# Mutating a nanobody against Endonuclease I

The target is Endonuclease I from a Paracoccaceae bacterium, possibly just one domain of it.

Target sequence: MLEYTIEHKYHPDFIKIINNKVIYLEAKGRFWDYPEYSKYIWIRKVLPEECELVFLFSDPYAPMPAAKKRKDGTKRSHAEWAKKNNFRWFSRDNLPDSWKDATD

Starting nanobody, numbered sequentially along the chain: QVQLQESGGGLVQAGGSLRLSCAASGSDIKILHLGWYRQAPGKQRELVAVIIGEATALADSVKGRFTISRDNAKNTVYLQMDSLRPEDTAVYYCNAVQMGGYRESYWGQGTQVTVSS

In silico complex, binder last:
């Protein structure tokens, strides 16, 4: 069995302290592929419980990479993926005002 | 095993400045998520500042007055505290979290900061 070593070079785009917690705000357009979006699930696993990774999507309703069409004709969006995986997310339209200083 | 040692606390008049240091051993601080917490008697522990890679954040209560920085050559993280107020009186703790595998959190012993009016 090969021992897997986790790259320690994750740097969030912005961080903010809100209500005594560290918020890692990751600004994202669209995920490129499965390896890219799967890394965020791993990053969350290694974060302290006092920390939360939150996505800032420029297009939250864009389809995930390689998403299959569902019976209703839609494809899973970035927002749906985030919700399914228990990530909070925002867009510029709904980002709380108190968080907007973190995006400087 | 990461070990943290705080220093630089003391008694200072309101409006004054202090610089806290947290020297780390057992790991390169460049790969650690580093922070400063404080706790006043009878109060909950409060997160004051964090540094992760090049990103920093400060609690709203200390923005504009405190700065967090890191010296990789000395394996040390600093909290520069300016324009100190009596409400900044607390024990200040350095915290490090090592990314990877199991999340391991390390704490220093604390250093007292007392701000007199």
């Amino acid at each position: 069995m090969l021992e897997y070593t986790i790259e320690h070079k994750y740097h969030p785009d912005f961080i903010k302290i809100i209500n005594n917690k560290v918020i890692y705000l990751e600004a994202k357009g669209r995920f490129w592929d499965y390896p890219e979006y799967s890394k965020y699930i791993w990053i969350r696993k290694v974060l302290p419980e006092e920390c939360e990774l939150v996505f800032l999507f420029s297009d939250p309703y864009a389809p995930m990479p390689a998403a299959k069409k569902r019976k209703d004709g839609t494809k899973r969006s970035h927002a749906e993926w985030a919700k399914k995986n228990n990530f909070r997310w925002f867009s510029r339209d709904n980002l709380p005002d108190s968080w907007k200083d973190a995006t400087d | 095993q990461v070990q943290l040692q705080e220093s630089g606390g003391g008694l200072v008049q309101a409006g004054g400045s202090l610089r806290l240091s947290c020297a780390a051993s057992g790991s390169d601080i460049k790969i650690l998520h580093l922070g400063w917490y404080r706790q006043a008697p009878g109060k909950q522990r409060e997160l004051v500042a964090v540094i992760i890679g090049e990103a920093t954040a400060l609690a709203d209560s200390v923005k504009g007055r405190f700065t967090i920085s890191r010296d990789n050559a000395k394996n040390t993280v600093y909290l520069q505290m300016d324009s100190l107020r009596p409400e900044d009186t607390a024990v200040y703790y350095c915290n490090a979290v090592q990314m990877g595998g199991y999340r391991e959190s390390y704490w220093g012993q604390g250093t007292q900061v007392t701000v007199s009016s």

None of these binders has been made or tested, so every structure and binding effect is a prediction.

## CDR1, CDR3 and the target's Tyr24

How does binding change when the nanobody takes histidine 33 to glutamine and glycine 101 to proline? Predicted binding improves, and this design becomes the current lead.

Gln33 keeps the histidine's hydrogen bond and packing with target Tyr24, while Pro101 only grazes the target. Nearby, binder Gly100 gains a backbone hydrogen bond with target Val46, perhaps because proline stiffens the loop. Binder Lys63 also forms a salt bridge with target Asp101. Either mutation could be responsible.

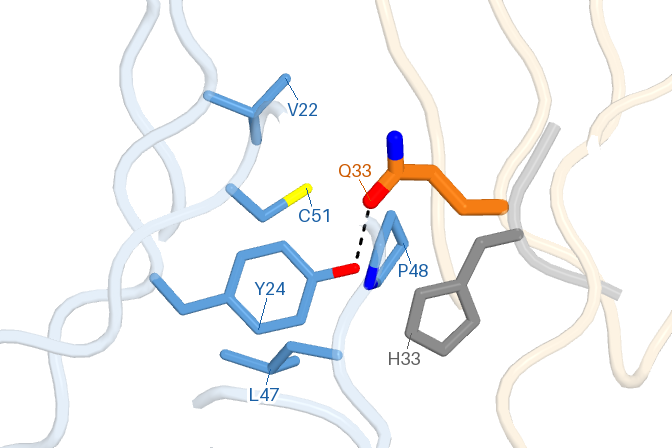
Histidine 33 to glutamine, with the old side chain gray, the new one orange, and target residues including Tyr24 blue. The close-ups each come from a single predicted structure, whose polar contacts are dashed; the discussion ignores those that don't recur across predictions.

Does binding go up, down or stay flat with lysine 30 to tyrosine and valine 97 to isoleucine? It is predicted to stay flat, so neither is kept.

Tyr30 settles against target His11 and makes a backbone hydrogen bond to it, but binder Ile31 loses contact with target His8, which may cancel the gain. Ile97 rests on target Pro48 just as valine does.

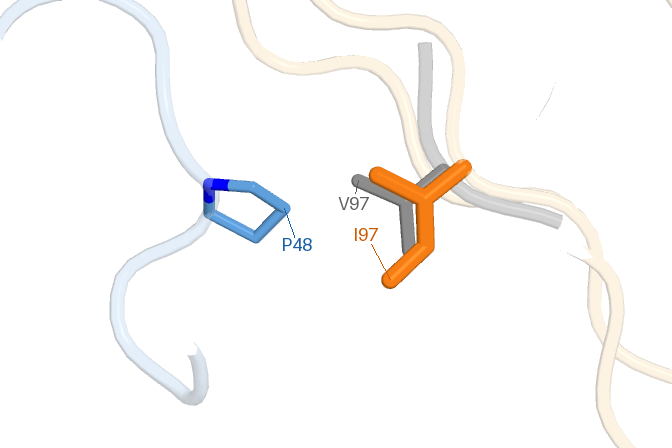
Valine 97 to isoleucine beside target Pro48.

## CDR2 and the target's strands

After leucine 58 to tryptophan and alanine 59 to tyrosine, how does the binder compare with the current lead? It is predicted to bind far worse.

Both positions only brush target Ile17, before and after, so the large rings add little interface. Meanwhile, binder Leu47 stops packing against target Asn20, suggesting that the bulk disturbs the neighboring framework.

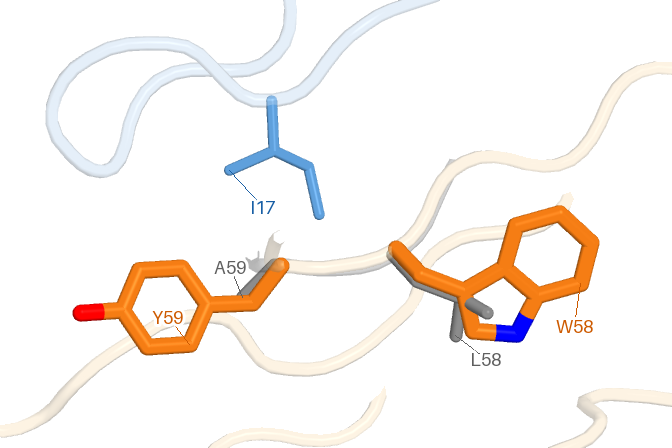
Leucine 58 to tryptophan and alanine 59 to tyrosine near target Ile17.

Is it true that glutamine 33 to isoleucine with valine 50 to tryptophan would outperform the current lead? No, it is predicted to underperform.

Ile33 cannot hydrogen-bond through its side chain, and it leaves target Tyr24 for Pro48. Trp50 takes over the bond to that tyrosine and reaches target Glu50 and Cys51, but binder Gly100 loses its backbone bond to target Val46. Accommodating the ring may shift the binder.

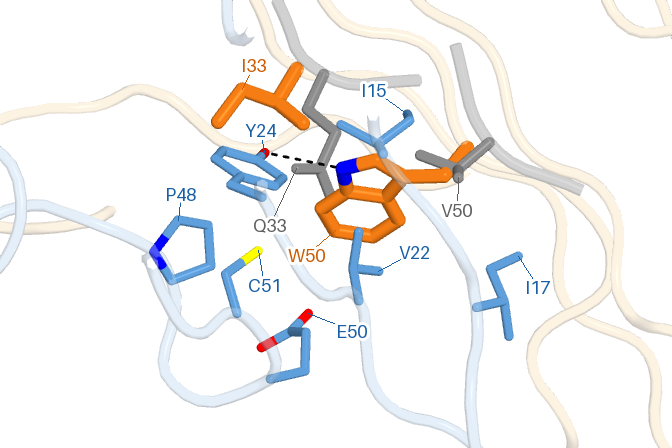
Valine 50 to tryptophan and glutamine 33 to isoleucine among target Ile15, Val22, Tyr24 and Pro48.

Would isoleucine 31 to histidine with alanine 57 to methionine improve, impair or maintain binding? It is expected to impair binding severely.

No reliable bound arrangement emerges, so there are no new contacts to inspect. In the current lead, Ile31 touches target His8, and Ala57 fits against target Ile15, Lys16 and Ile17, where methionine may be too long.

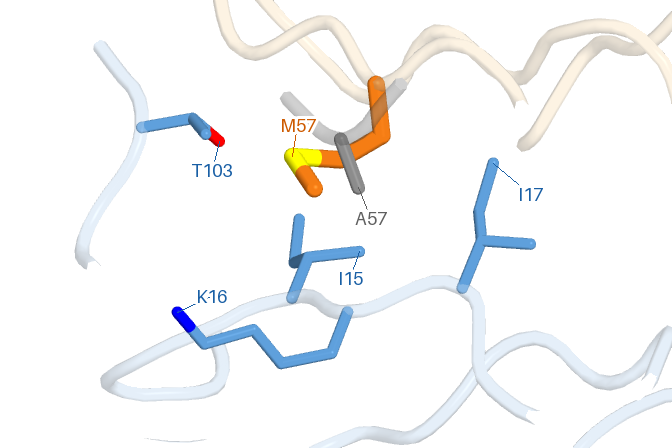
Alanine 57 to methionine beside target Ile15, Lys16 and Ile17.

## CDR2, CDR3 and the target's Lys45 to Pro48

If only improvements are worth keeping, does glycine 53 to alanine with arginine 103 to lysine qualify? It doesn't, as computed binding is about level.

Ala53 picks up contact with target His11 while binder Ile52 gives it up. Lys103, long and positively charged like arginine, keeps the hydrogen bond to the backbone of target Lys45 and adds one to target Leu47, but loses packing on target Pro48.

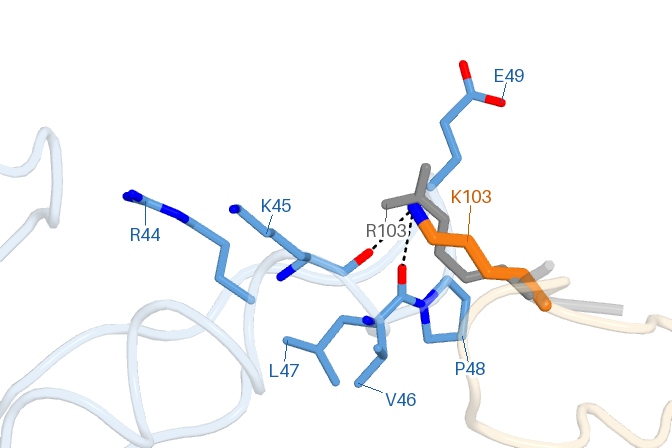
Arginine 103 to lysine beside target Lys45, Val46, Leu47 and Pro48.

What does alanine 57 to glycine with arginine 103 to lysine do to binding? It boosts predicted binding, and both mutations enter the current lead.

Lys103 again bonds to the backbone of target Lys45 and Leu47. Gly57 only skims the strand that alanine lies against, and binder Val50 and Ile52 shed some packing too, so the contacts don't readily explain the gain. The previous tie with the same lysine hints that glycine matters, perhaps by letting CDR2 settle differently.

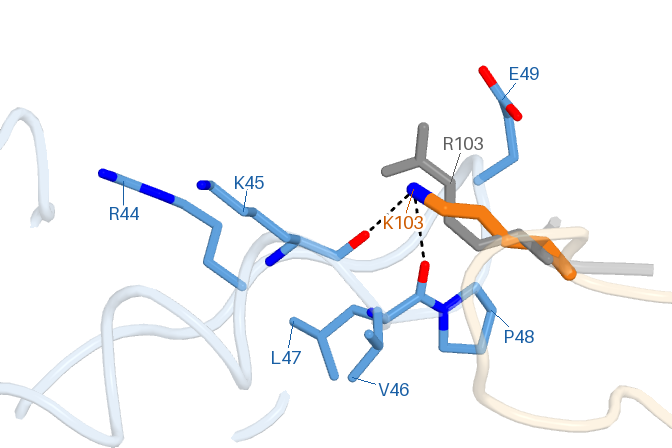
Arginine 103 to lysine along the target stretch from Arg44 to Glu49.

Up, down or flat: where do valine 50 to methionine and lysine 103 to tyrosine send binding? Sharply down, according to the prediction.

Tyr103 leans on target Pro48 but makes none of lysine's hydrogen bonds to the target backbone. Met50 trades target Ile15 and Ile17 for Val22. Both sites change together, so the blame cannot be divided.

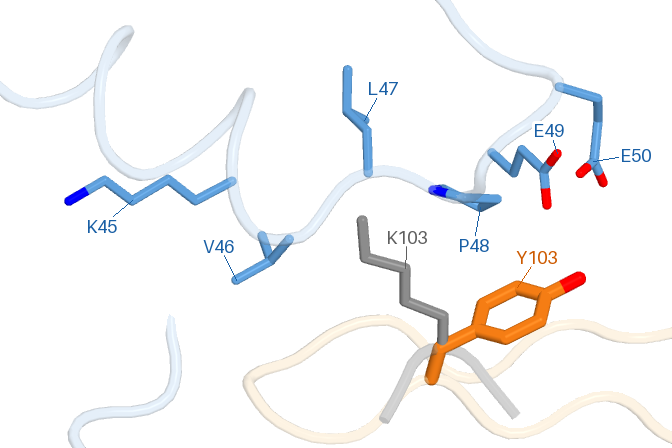
Lysine 103 to tyrosine near target Lys45, Leu47 and Pro48.

## The target's His11 and Pro48 loops

With isoleucine 52 to lysine and methionine 99 to leucine, how does the binder measure up to the current lead? It is modelled to bind better, and it takes over.

Ile52 offers only packing, whereas Lys52 hydrogen-bonds to target His11 and the backbone of target Tyr10 while still lying against target Pro12. An amine on a long carbon stem seems to suit this partly polar loop. Leu99 exchanges methionine's broad contacts for target Pro48, and binder Gln98 gains a bond to the backbone of target Glu7.

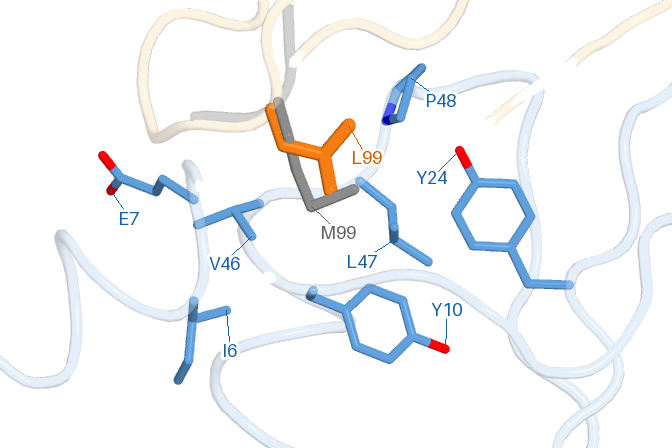
Methionine 99 to leucine among target Tyr10, Tyr24, Val46, Leu47 and Pro48.

Are glycine 57 to valine and lysine 103 to tryptophan likely to help, hurt or make no difference? They are predicted to hurt badly, leaving no trustworthy model of the complex.

The old contacts offer possible reasons. Branched valine may crowd target Ile15 and Ile17, and a rigid tryptophan probably cannot reproduce lysine's bond to the backbone of target Lys45.

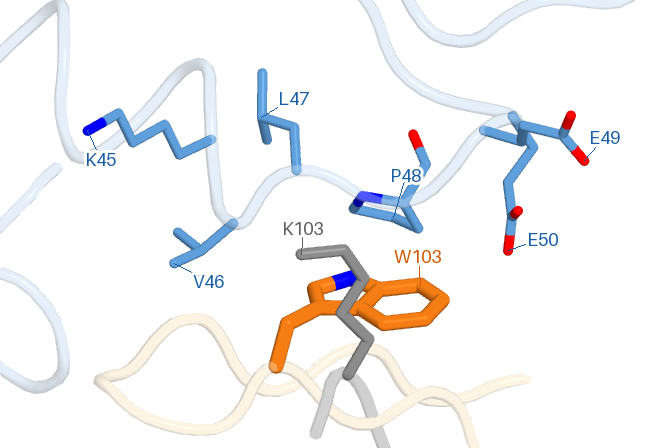
Lysine 103 to tryptophan near target Lys45, Leu47 and Pro48.

On a budget that covers only better binders, does leucine 58 to valine with valine 97 to isoleucine make the cut? No, predicted binding is essentially unchanged.

Val58 stays at the fringe of target Ile17, and Ile97 again finds only target Pro48. Elsewhere, binder Asp60 gains a salt bridge with target Lys16, while binder Gln98 loses its bond to target Glu7.

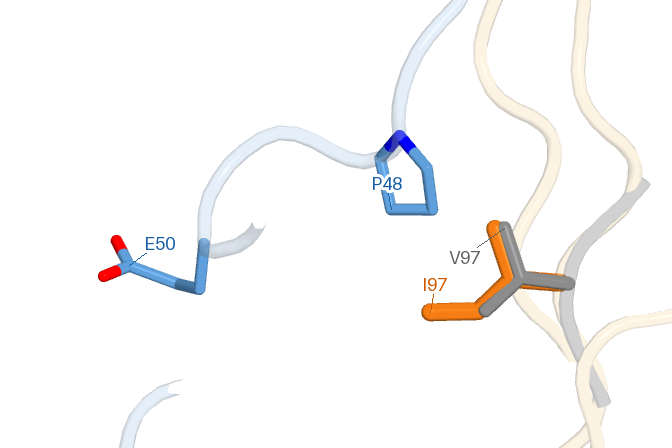
Valine 97 to isoleucine beside target Pro48 and Glu50.

How do glycine 53 to lysine and alanine 55 to valine change binding? They leave computed binding about where it is, and the current lead stays.

Both new side chains press against target His11, but binder Lys52 loses its hydrogen bond to that histidine and its contact with target Pro12. The added packing seems merely to replace what is lost.

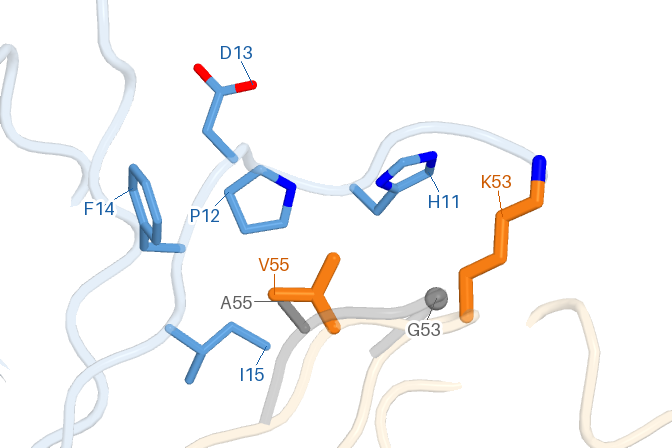
Alanine 55 to valine and glycine 53 to lysine along target His11 to Ile15.

Is binding up, down or flat after leucine 58 to proline and valine 97 to tyrosine? Up, in the prediction, making this the current lead.

Tyr97 keeps valine's contact with target Pro48, adds packing on target Leu47 and hydrogen-bonds to the backbone of target Val46 and Leu47. Its ring carries a hydroxyl, a donor that valine and isoleucine lack. Pro58 hardly meets the target, but it may contribute by positioning binder Ala59 and Asp60, which now engage target Ile17 and Lys16, respectively.

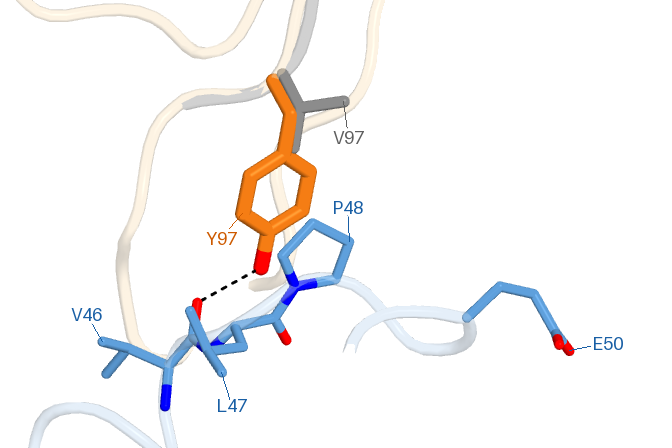
Valine 97 to tyrosine beside target Val46, Leu47 and Pro48.

## CDR3 and the target's helices

Would leucine 99 to methionine with glycine 100 to serine beat the current lead? No, it is predicted to bind less well.

Both new residues make backbone hydrogen bonds to target Glu7, but Gly100's bond to target Val46 disappears. Binder Tyr97 also loses its bond to target Leu47, and binder Pro101 leaves target Trp42. CDR3 appears to shift toward the target's first helix at the expense of better contacts.

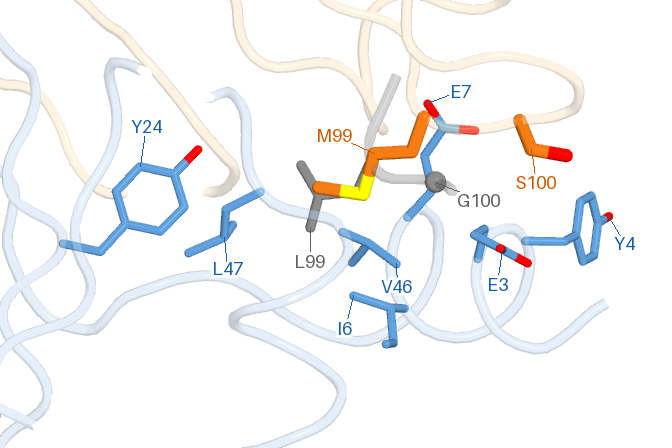
Leucine 99 to methionine and glycine 100 to serine near target Glu3, Ile6, Glu7 and Val46.

Should tyrosine 97 to leucine with glycine 100 to serine strengthen, weaken or preserve binding? It is expected to weaken it.

Leu97 retains target Pro48 but has no hydroxyl for the neighboring backbone. Ser100 again turns from target Val46 to Glu7, and binder Lys103 loses its bond to target Lys45. Together, these changes strip CDR3's hydrogen bonds from this stretch.

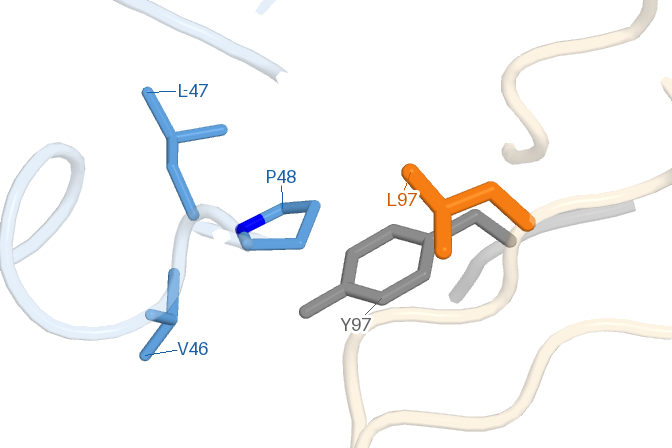
Tyrosine 97 to leucine beside target Val46, Leu47 and Pro48.

## CDR2 along the target's Tyr10 to Ile17

If a design must bind better to earn a place, does lysine 52 to leucine with tyrosine 97 to leucine get one? It doesn't, because predicted binding drops steeply.

Leu52 sits against target His11, Pro12 and Tyr24, and Leu97 against target Pro48, but the hydrogen bonds of both former side chains are gone. Hydrophobic contact alone looks like a poor substitute.

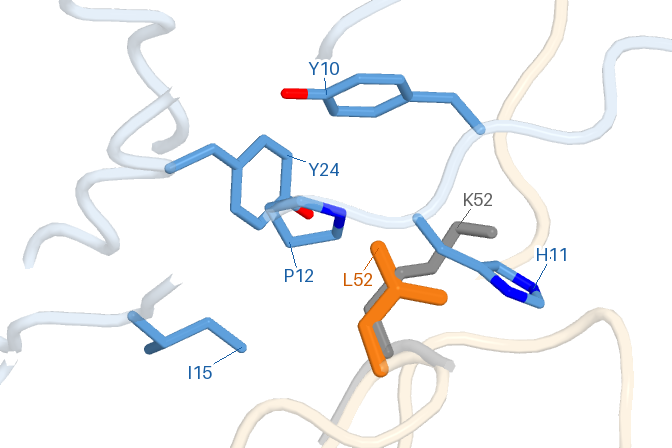
Lysine 52 to leucine among target Tyr10, His11, Pro12 and Tyr24.

What happens to binding with isoleucine 51 to serine and threonine 56 to valine? Modelled binding erodes.

Both positions have only marginal contact with target Ile15, before and after, so direct contacts don't explain it. The binder's Leu47, Gln98 and Pro101 all lose interactions, which may reflect a change in how CDR2 is supported.

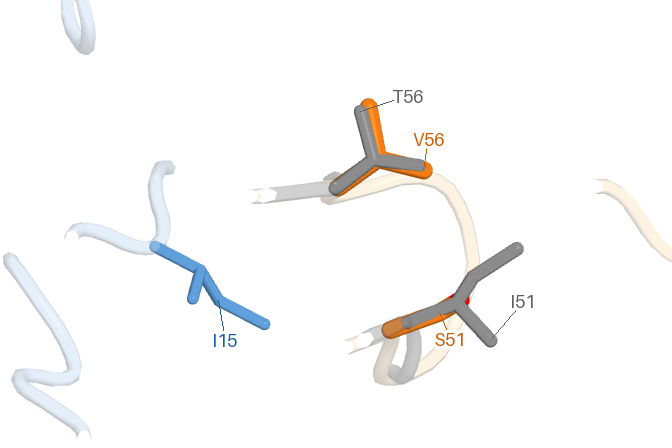
Isoleucine 51 to serine and threonine 56 to valine near target Ile15.

Does binding rise, fall or hold with glycine 57 to phenylalanine and glutamine 98 to leucine? It is predicted to fall a long way.

The binder cannot be placed with confidence, so any explanation is tentative. Phenylalanine may not fit beside target Ile15 and Ile17, and leucine's side chain cannot replace glutamine's hydrogen bond to the backbone of target Glu7.

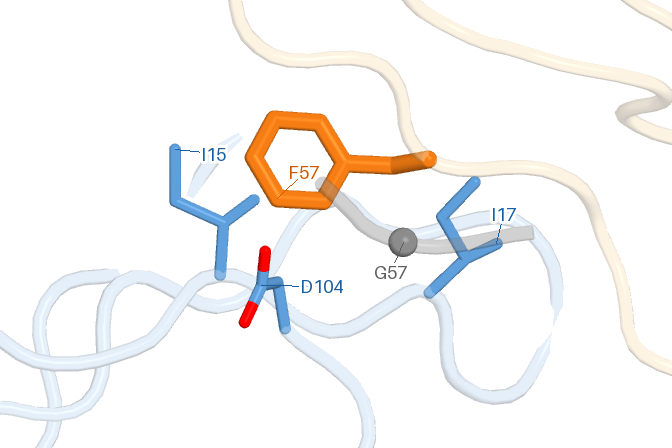
Glycine 57 to phenylalanine near target Ile15 and Ile17.

## The whole interface

The best design overall is the one that introduces Pro58 and Tyr97, carrying forward Gln33, Lys52, Gly57, Leu99, Pro101 and Lys103. It is predicted to bind far better than the starting nanobody, with a confidently modelled interface.

Its sequence: QVQLQESGGGLVQAGGSLRLSCAASGSDIKILQLGWYRQAPGKQRELVAVIKGEATGPADSVKGRFTISRDNAKNTVYLQMDSLRPEDTAVYYCNAYQLGPYKESYWGQGTQVTVSS

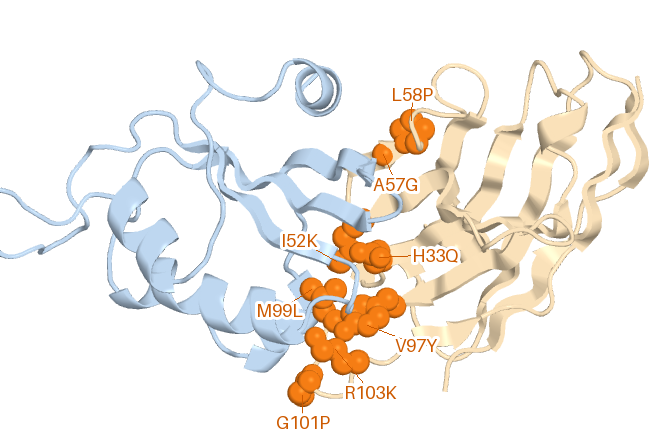
The final complex, with the target pale blue, the binder pale orange and side chains that differ from the start as orange spheres.

Because mutations come in pairs, the role of each position is an inference. Above all, the predictions favor hydrogen bonds to the target's exposed backbone. Along target Lys45 to Leu47, that means tyrosine at binder position 97, glycine at 100, and lysine or arginine at 103. At target Tyr10 and His11, it means lysine at 52. The binder's polar Gln33 and Gln98 add bonds to target Tyr24 and Glu7, respectively.

Around these bonds, the predictions favor modest hydrophobic side chains. The binder's Leu47, Val50, Ala55 and Ala59 cover the target's strands around Ile15, Ile17 and Val22, while its Leu99 and Pro101 meet the helices. At the edge, binder Asp60 and Lys63 pair with target Lys16 and Asp101.

The clearest thing to avoid is anything larger than alanine at binder position 57, since every such design lacks a reliable predicted complex. Predicted binding also falls in designs with aromatics at 103 or at 58 and 59, bulkier residues at 50, serine at 100, or leucine replacing the hydrogen-bond donors at 52 and 97.